# Designing a nanobody against a DUF6314 protein

The site on the DUF6314 domain-containing protein from Pseudonocardia thermophila poses a mixed chemical problem. Its strands present acidic, basic and aromatic side chains close together, with a loop alongside. A binder has to cover the nonpolar surfaces while giving partners to the polar groups it takes out of water.

Target sequence: MLSMAAEVSHAARRAFAGLAGDWHLTRTFEPGIGTFTGTATFSPVADDVLHYREEGELQLTDGHRGQAWREYDYRLVGDEIHICFAGTANAGKLLHRLRPGDGATTDVHLCVADTYTGHYDLSALPDRFVVEMDVHGPKKAYSSRTVFTR

Starting nanobody (VHH), 125 residues: DVQLVESGGGLVNPGGSLRLSCAASGRTSRIAAMGWFRQAPGKEREFVVAITWGGGTYDAVSLEGRFTISRDNAKNTVYLQINSLRPEDTAVYYCASMRKLPLDLQFDEEDFDYWGQGTLVTVSS

In silico complex, binder last:
Amino acid sequence: MLSMAAEVSHAARRAFAGLAGDWHLTRTFEPGIGTFTGTATFSPVADDVLHYREEGELQLTDGHRGQAWREYDYRLVGDEIHICFAGTANAGKLLHRLRPGDGATTDVHLCVADTYTGHYDLSALPDRFVVEMDVHGPKKAYSSRTVFTR
Amino acid sequence: DVQLVESGGGLVNPGGSLRLSCAASGRTSRIAAMGWFRQAPGKEREFVVAITWGGGTYDAVSLEGRFTISRDNAKNTVYLQINSLRPEDTAVYYCASMRKLPLDLQFDEEDFDYWGQGTLVTVSS
């Protein structure tokens, strides 16, 4: 019992540590919407918190391009990693819970009228990981796939 | 640098409508989004609505869809249409712009780089 709980907690701690540092990322938005290419950094701000910031260039298929950014806080909570919104309005609100192991995690976040389904493949940490996101609601329907490498 | 000039404020009756304009000049090719904030007497400035360079619009849920933003690409101008005006809509309305788009689409006041001087809207009681 204690050994099994410790093994699950070690997997979460290992994944959490494996995320830290700098990454290159490429994100594709479907159907045919565009791409985002840039860098991401997981910065330790506490023993159990990594601040995530991505910055890069958004390139839409309609010709629009420009700089974009996004932030989250990743929190180590027992055998889970909680991805929380950063920023003033939604600080601390939960987006997804990850249960790392040798495989992937899928979780769903509901935001008013929108549904955010995330699939997180952390199996190639610390060198690579993949995040897939499906978003749908009254006025939007798209998916994205992001590959992080270093 | 970007300069923003609001116009169209004034006195309106409850239930009426008003359209505000915000003309942008300067380095407008680097604008990722433009938006409107308002500040009622004695209150904190609050987000109203934004439009991204890609054309998406985002409004504060508490405003119940009464505020609509649009853009004239040729004039570098955004408009705020305010419908079904209420006395609590009395405020100074500010136009603002940002250089980098927040991908979580959270439009916090601190992320806007340039601000206009504001235009007063007064809804008679």

Residues are numbered sequentially along each chain, not by an antibody scheme. All structures and binding effects here are computed, with none measured.

The starting nanobody lays its CDR3 along the target strand that runs from Q67 to R70, while its CDR2 reaches the target's H64. Each design makes one nanobody substitution in the current lead and is compared with that lead, which is initially the starting sequence.

## D104P

The nanobody's D104, in CDR3, only grazes the target's R70. Proline here is predicted to diminish binding greatly, and the complex cannot be modelled with confidence. Proline removes the backbone NH and restricts the chain's angles, which may distort this stretch of the loop. The starting sequence remains the lead.

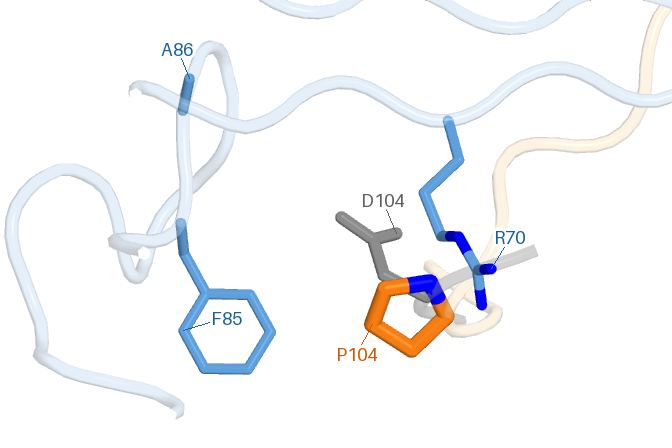
D104P near the target's R70, F85 and A86, with the old side chain in gray, the new one in orange and target residues in blue. Each close-up shows one of several predicted models, with close polar atoms joined by dashes; the text goes by what most predictions agree on, which may be fewer bonds.

## L101D

L101, also in CDR3, hydrogen-bonds through its backbone to the backbone of the target's Q67 and W69. With aspartate, the predicted effect is strongly negative, and no reliable binding arrangement emerges. Aspartate is a poor strand former and is costly to take out of water, so it may undermine the backbone pairing. The substitution is dropped.

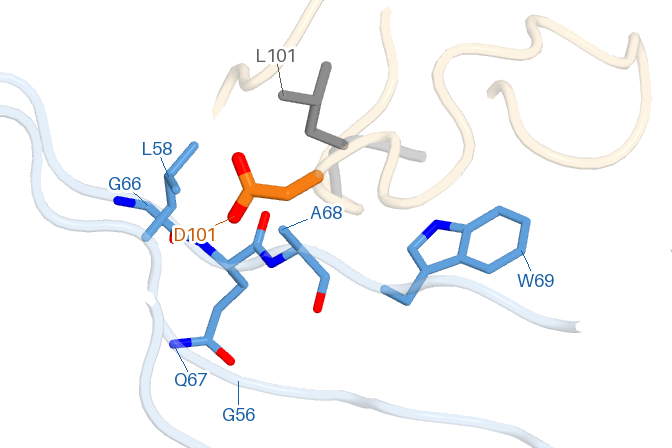
L101D laid onto the earlier design's pose, with the target's L58, Q67, A68 and W69.

## L101I

This design gives isoleucine to the same position, where leucine's backbone pairs with the target's Q67 and W69. It is predicted to diminish binding sharply and is not kept. The model is too uncertain to show new contacts. Isoleucine matches leucine in size and is similarly nonpolar, so shape is the likely issue: it branches at the beta carbon, right beside the backbone.

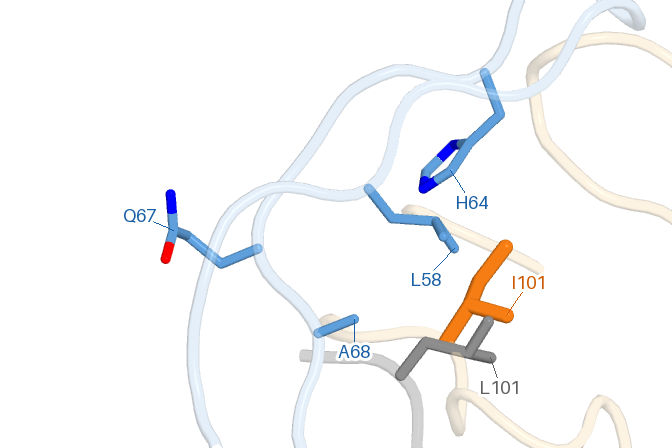
L101I with the target's L58, H64, Q67 and A68.

## D104N

Asparagine replaces D104, which has only a glancing contact with the target's R70. The substitution is predicted to boost binding, and this design becomes the current lead. N104 rests against the target's R70 and F85. The amide keeps aspartate's shape and can still form hydrogen bonds, but without a charge it probably settles more easily beside an aromatic ring.

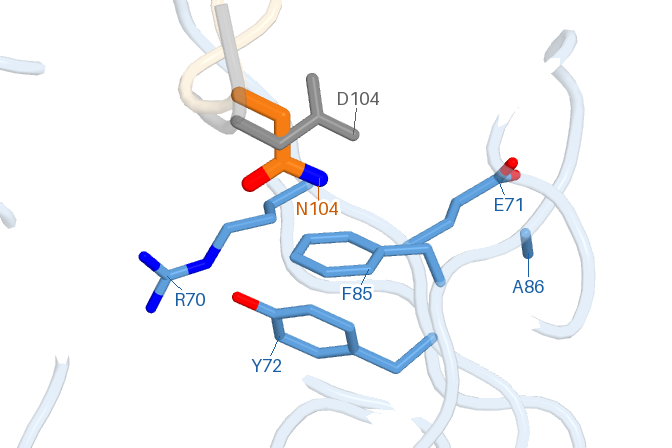
D104N with the target's R70, E71, Y72 and F85.

## L101I with N104 in place

Isoleucine again replaces L101, the backbone partner of the target's Q67 and W69, now in the lead carrying N104. The predicted effect is strongly negative, and leucine stays. This time the contacts are visible: I101 keeps the backbone bonds and touches the target's A68, while the nanobody's N104 loses its packing against R70. Beta branching may shift the loop, but these small differences do not explain so large a drop.

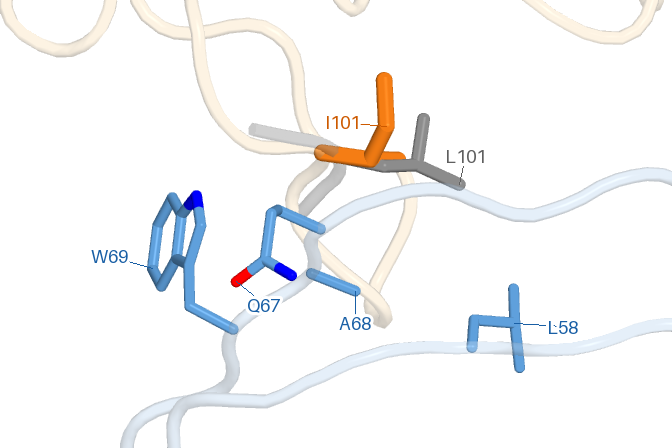
L101I with the target's L58, Q67, A68 and W69.

## N104L

N104 lies against the target's R70 and F85. Leucine, similar in outline but wholly nonpolar, is predicted to diminish binding severely and gives no dependable model of the complex. Removing the charge of the original aspartate is apparently not enough, and the position may also need a polar group. N104 is retained.

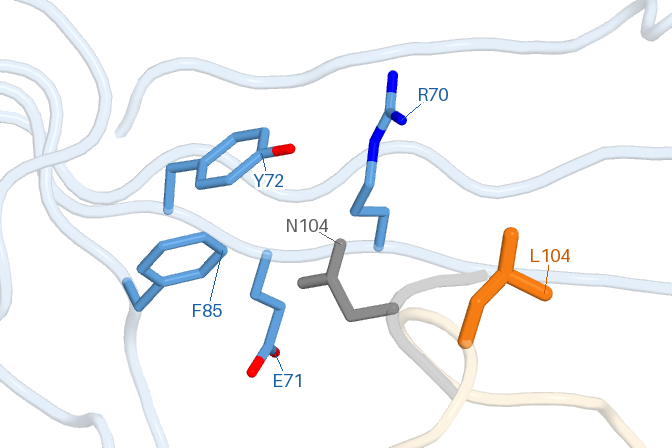
N104L laid onto the earlier design's pose, with the target's R70, E71, Y72 and F85.

## D111V

D111, further along CDR3, sits against the target's W69. Changing it to valine leaves predicted binding about the same, so the current lead stands. V111 touches the same tryptophan. The carboxylate seems dispensable, although a small nonpolar group offers no advantage over it.

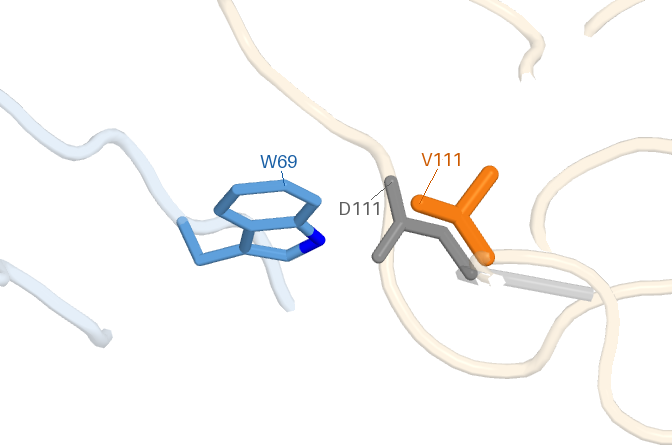
D111V beside the target's W69.

## P102V

The ring of P102, in CDR3, lies on the target's W69. For valine the predicted effect is negative and large, with no trustworthy placement of the nanobody. Proline stacks well on aromatic rings and may also hold the loop in shape between L101 and L103, which both pair with the target's backbone. Valine probably does neither job as well, and proline stays.

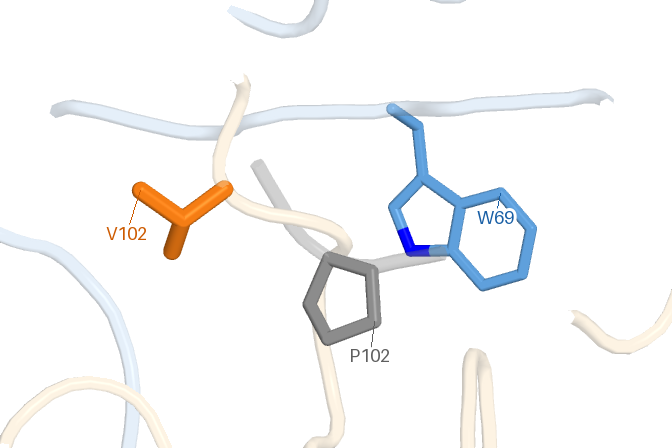
P102V beside the target's W69.

## W53S

The nanobody's W53, in CDR2, covers the target's H64, R65 and G66 and makes a backbone hydrogen bond to H64. Serine is predicted to diminish binding and is not adopted. S53 hydrogen-bonds to H64 but no longer covers the patch, and N104 loses its packing against the target's R70. A small polar group seems a poor exchange for the broad nonpolar surface of tryptophan.

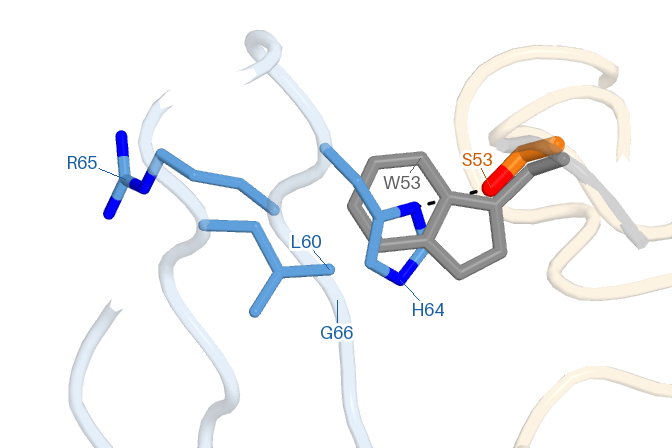
W53S with the target's L60, H64, R65 and G66.

## L103I

L103, in CDR3, nestles among the target's F36, A68, W69 and R70, and its backbone pairs with that of W69. Isoleucine is predicted to diminish binding greatly, leaving the position of the nanobody uncertain. Moving the branch toward the backbone probably spoils a close fit or crowds the paired chains. The current lead is unchanged.

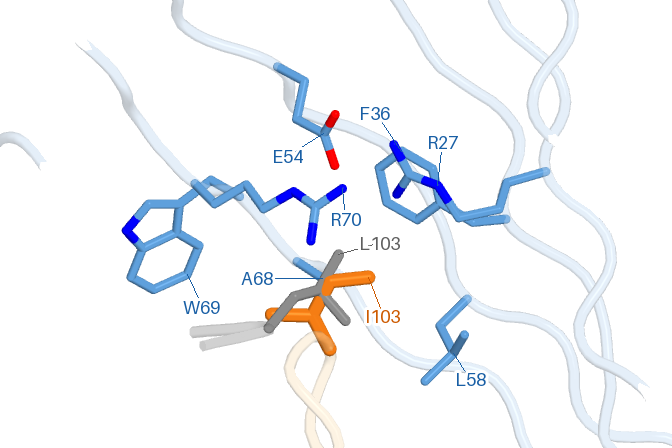
L103I with the target's F36, A68, W69 and R70.

## D108S

In the current lead, D108 of CDR3 only brushes G87 and T88 in the target's loop. With serine, the predicted effect is roughly neutral. S108 makes no lasting contact with the target, which suggests that the aspartate contributes little in this lead. With nothing gained, D108 stays.

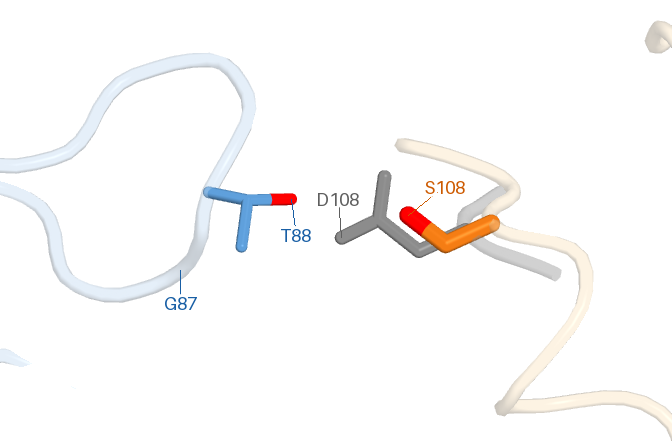
D108S near the target's G87 and T88.

## N104I

Isoleucine takes the place of N104, which packs against the target's R70 and F85. The predicted effect is strongly negative, and the complex cannot be placed reliably, so asparagine stays. Proline, leucine and isoleucine all fare badly here, and none has a side chain that can hydrogen-bond. That points to a need for polarity, though the loop may also favor backbone angles that aspartate and asparagine adopt easily.

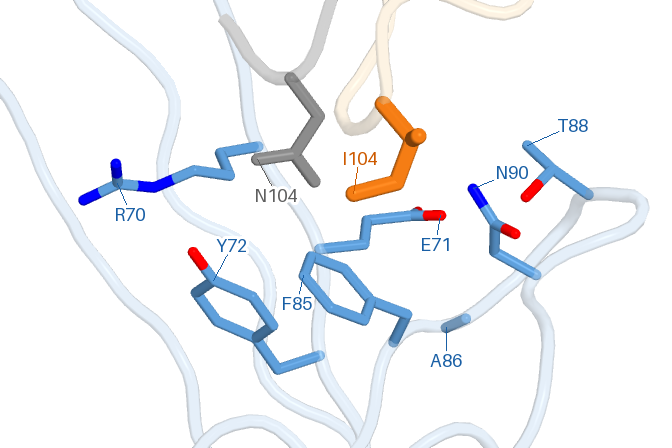
N104I laid onto the earlier design's pose, with the target's R70, E71, Y72 and F85.

## K100E

K100, in CDR3, forms a salt bridge with the target's E55 and lies along E55, Q67 and W69, with the like charge of the target's R53 nearby. Glutamate is predicted to diminish binding sharply, and no credible pose results. The reversal likely turns attraction to E55 into repulsion, which any help from R53 fails to offset. Lysine is kept.

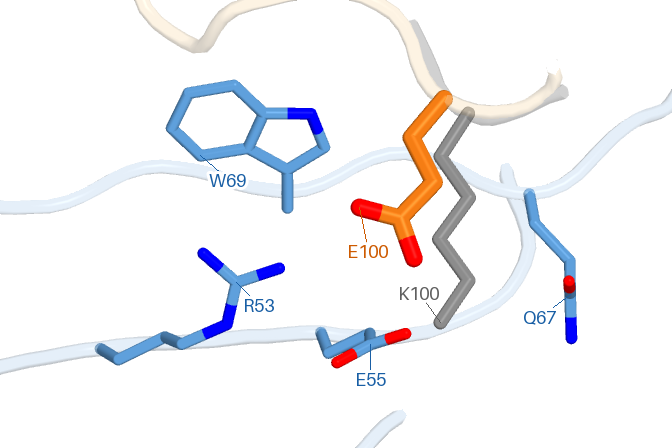
K100E laid onto the earlier design's pose, with the target's R53, E55, Q67 and W69.

## W53M

Methionine replaces the nanobody's W53, which spans the target's H64, R65 and G66 and hydrogen-bonds to H64 through its backbone. Predicted binding is essentially unchanged, and the lead keeps tryptophan. M53 packs against H64 alone, suggesting that a sizeable nonpolar side chain there is enough, aromatic or not. N104 again loses its packing against the target's R70, so that loss is unlikely by itself to explain the drops with W53S or L101I.

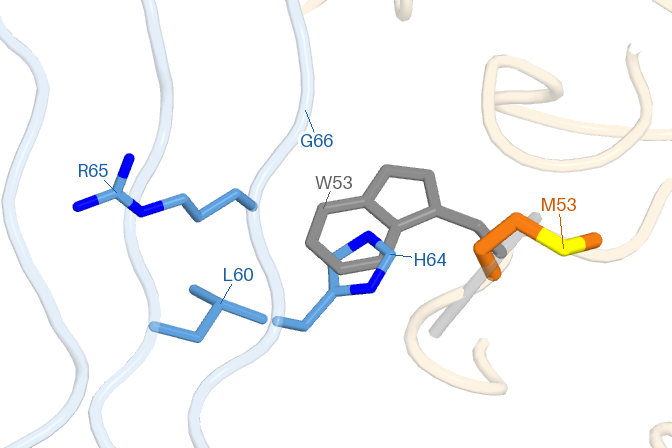
W53M with the target's L60, H64, R65 and G66.

## R30S

The nanobody's R30, in CDR1, has no persistent contact with the target. The predicted effect of serine is negligible, and the substitution is not carried forward. S30 also stays clear of the target, so the position probably lies outside the working interface.

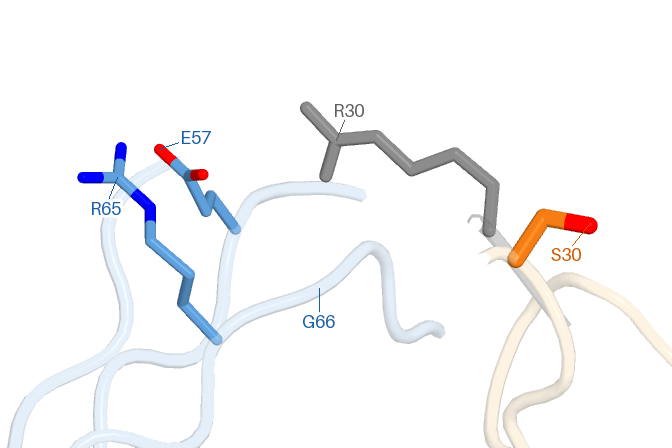
R30S with the target's E57, R65 and G66.

## W53D

This design puts aspartate in place of the nanobody's W53, which lies over the target's H64, R65 and G66. It is predicted to diminish binding by a wide margin and is set aside. D53 both touches and hydrogen-bonds to H64, so keeping contact is not sufficient. With methionine tolerated and serine harmful, the patch appears to favor nonpolar bulk, and partly burying a charge probably adds a further cost.

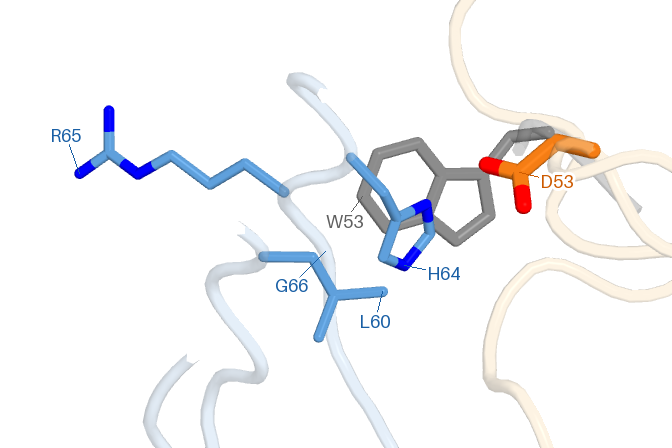
W53D with the target's L60, H64, R65 and G66.

## L101W

Tryptophan replaces L101, whose backbone bonds to the target's Q67 and W69. The predicted effect is negative, though less so than with aspartate or isoleucine, and leucine stays.

W101 preserves the pairing and packs against the target's L58 and A68. Elsewhere, the nanobody's D108 gains contact with G87 and a hydrogen bond to the backbone of T88, while its W53 loses contact with R65. Like leucine, tryptophan is nonpolar and unbranched at the beta carbon, but its bulk may nudge the nanobody out of its best position despite the added contacts.

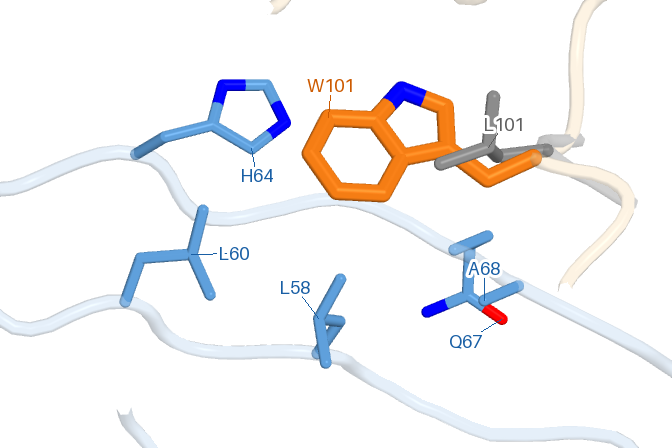
L101W with the target's L58, H64, Q67 and A68.

## D111H

Histidine replaces D111, which rests on the target's W69. This is predicted to boost binding, and the design becomes the current lead.

H111 also rests on W69, while the nanobody's Q106 gains packing against the target's W69 and G87 and a hydrogen bond to E71. Since valine makes no difference here, losing the negative charge is unlikely to be the whole reason. The flat imidazole ring may suit the tryptophan better and help Q106 settle into place.

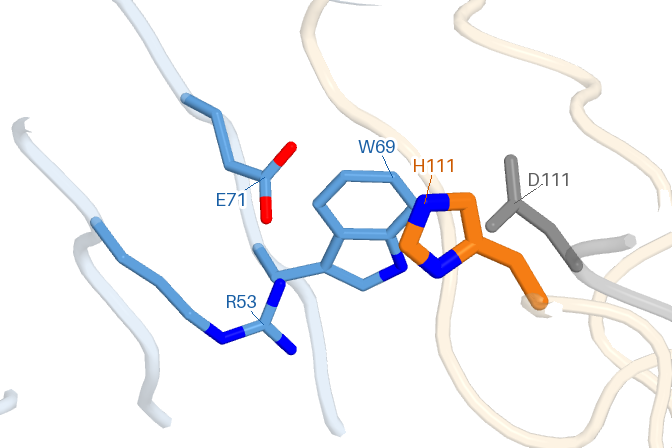
D111H with the target's R53, W69 and E71.

## The best design

The best design carries D104N and D111H. It is predicted to bind far better than the starting nanobody, and its interface is modelled with confidence.

Sequence: DVQLVESGGGLVNPGGSLRLSCAASGRTSRIAAMGWFRQAPGKEREFVVAITWGGGTYDAVSLEGRFTISRDNAKNTVYLQINSLRPEDTAVYYCASMRKLPLNLQFDEEHFDYWGQGTLVTVSS

In this model, N104 packs against the target's R70, Y72 and F85 and hydrogen-bonds to Y72 and the backbone of E71, consistent with a preference for a polar side chain. The nanobody's D108 packs against the target's G87 and T88 and hydrogen-bonds to T88.

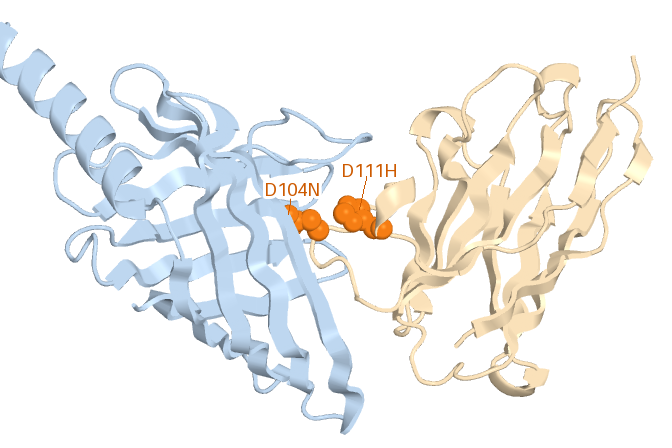
The whole final complex, with the target in pale blue, the nanobody in pale orange and the side chains that differ from the start as orange spheres.

## What this target wants from a binder

The predictions favor an interface carried by nanobody positions 100 to 104, with the backbone paired to the target's Q67 and W69. They favor a positive side chain at 100 facing E55, leucine at 101 beside A68, proline at 102 on W69, and leucine at 103 reaching F36. At 104, a small neutral amide does best against R70, Y72 and F85.

Around this core, they favor histidine at 111 against the target's W69 and a large nonpolar residue, tryptophan or methionine, at 53 against H64. Positions 30 and 108 accept serine with little predicted change in the lead tested.

The substitutions to avoid, on these predictions, are acidic residues at 53, 100 or 101, serine at 53, tryptophan at 101, and proline or aliphatic residues at 104. The same goes for beta-branched residues at 101 to 103, where even exchanging leucine for isoleucine carries a large predicted cost.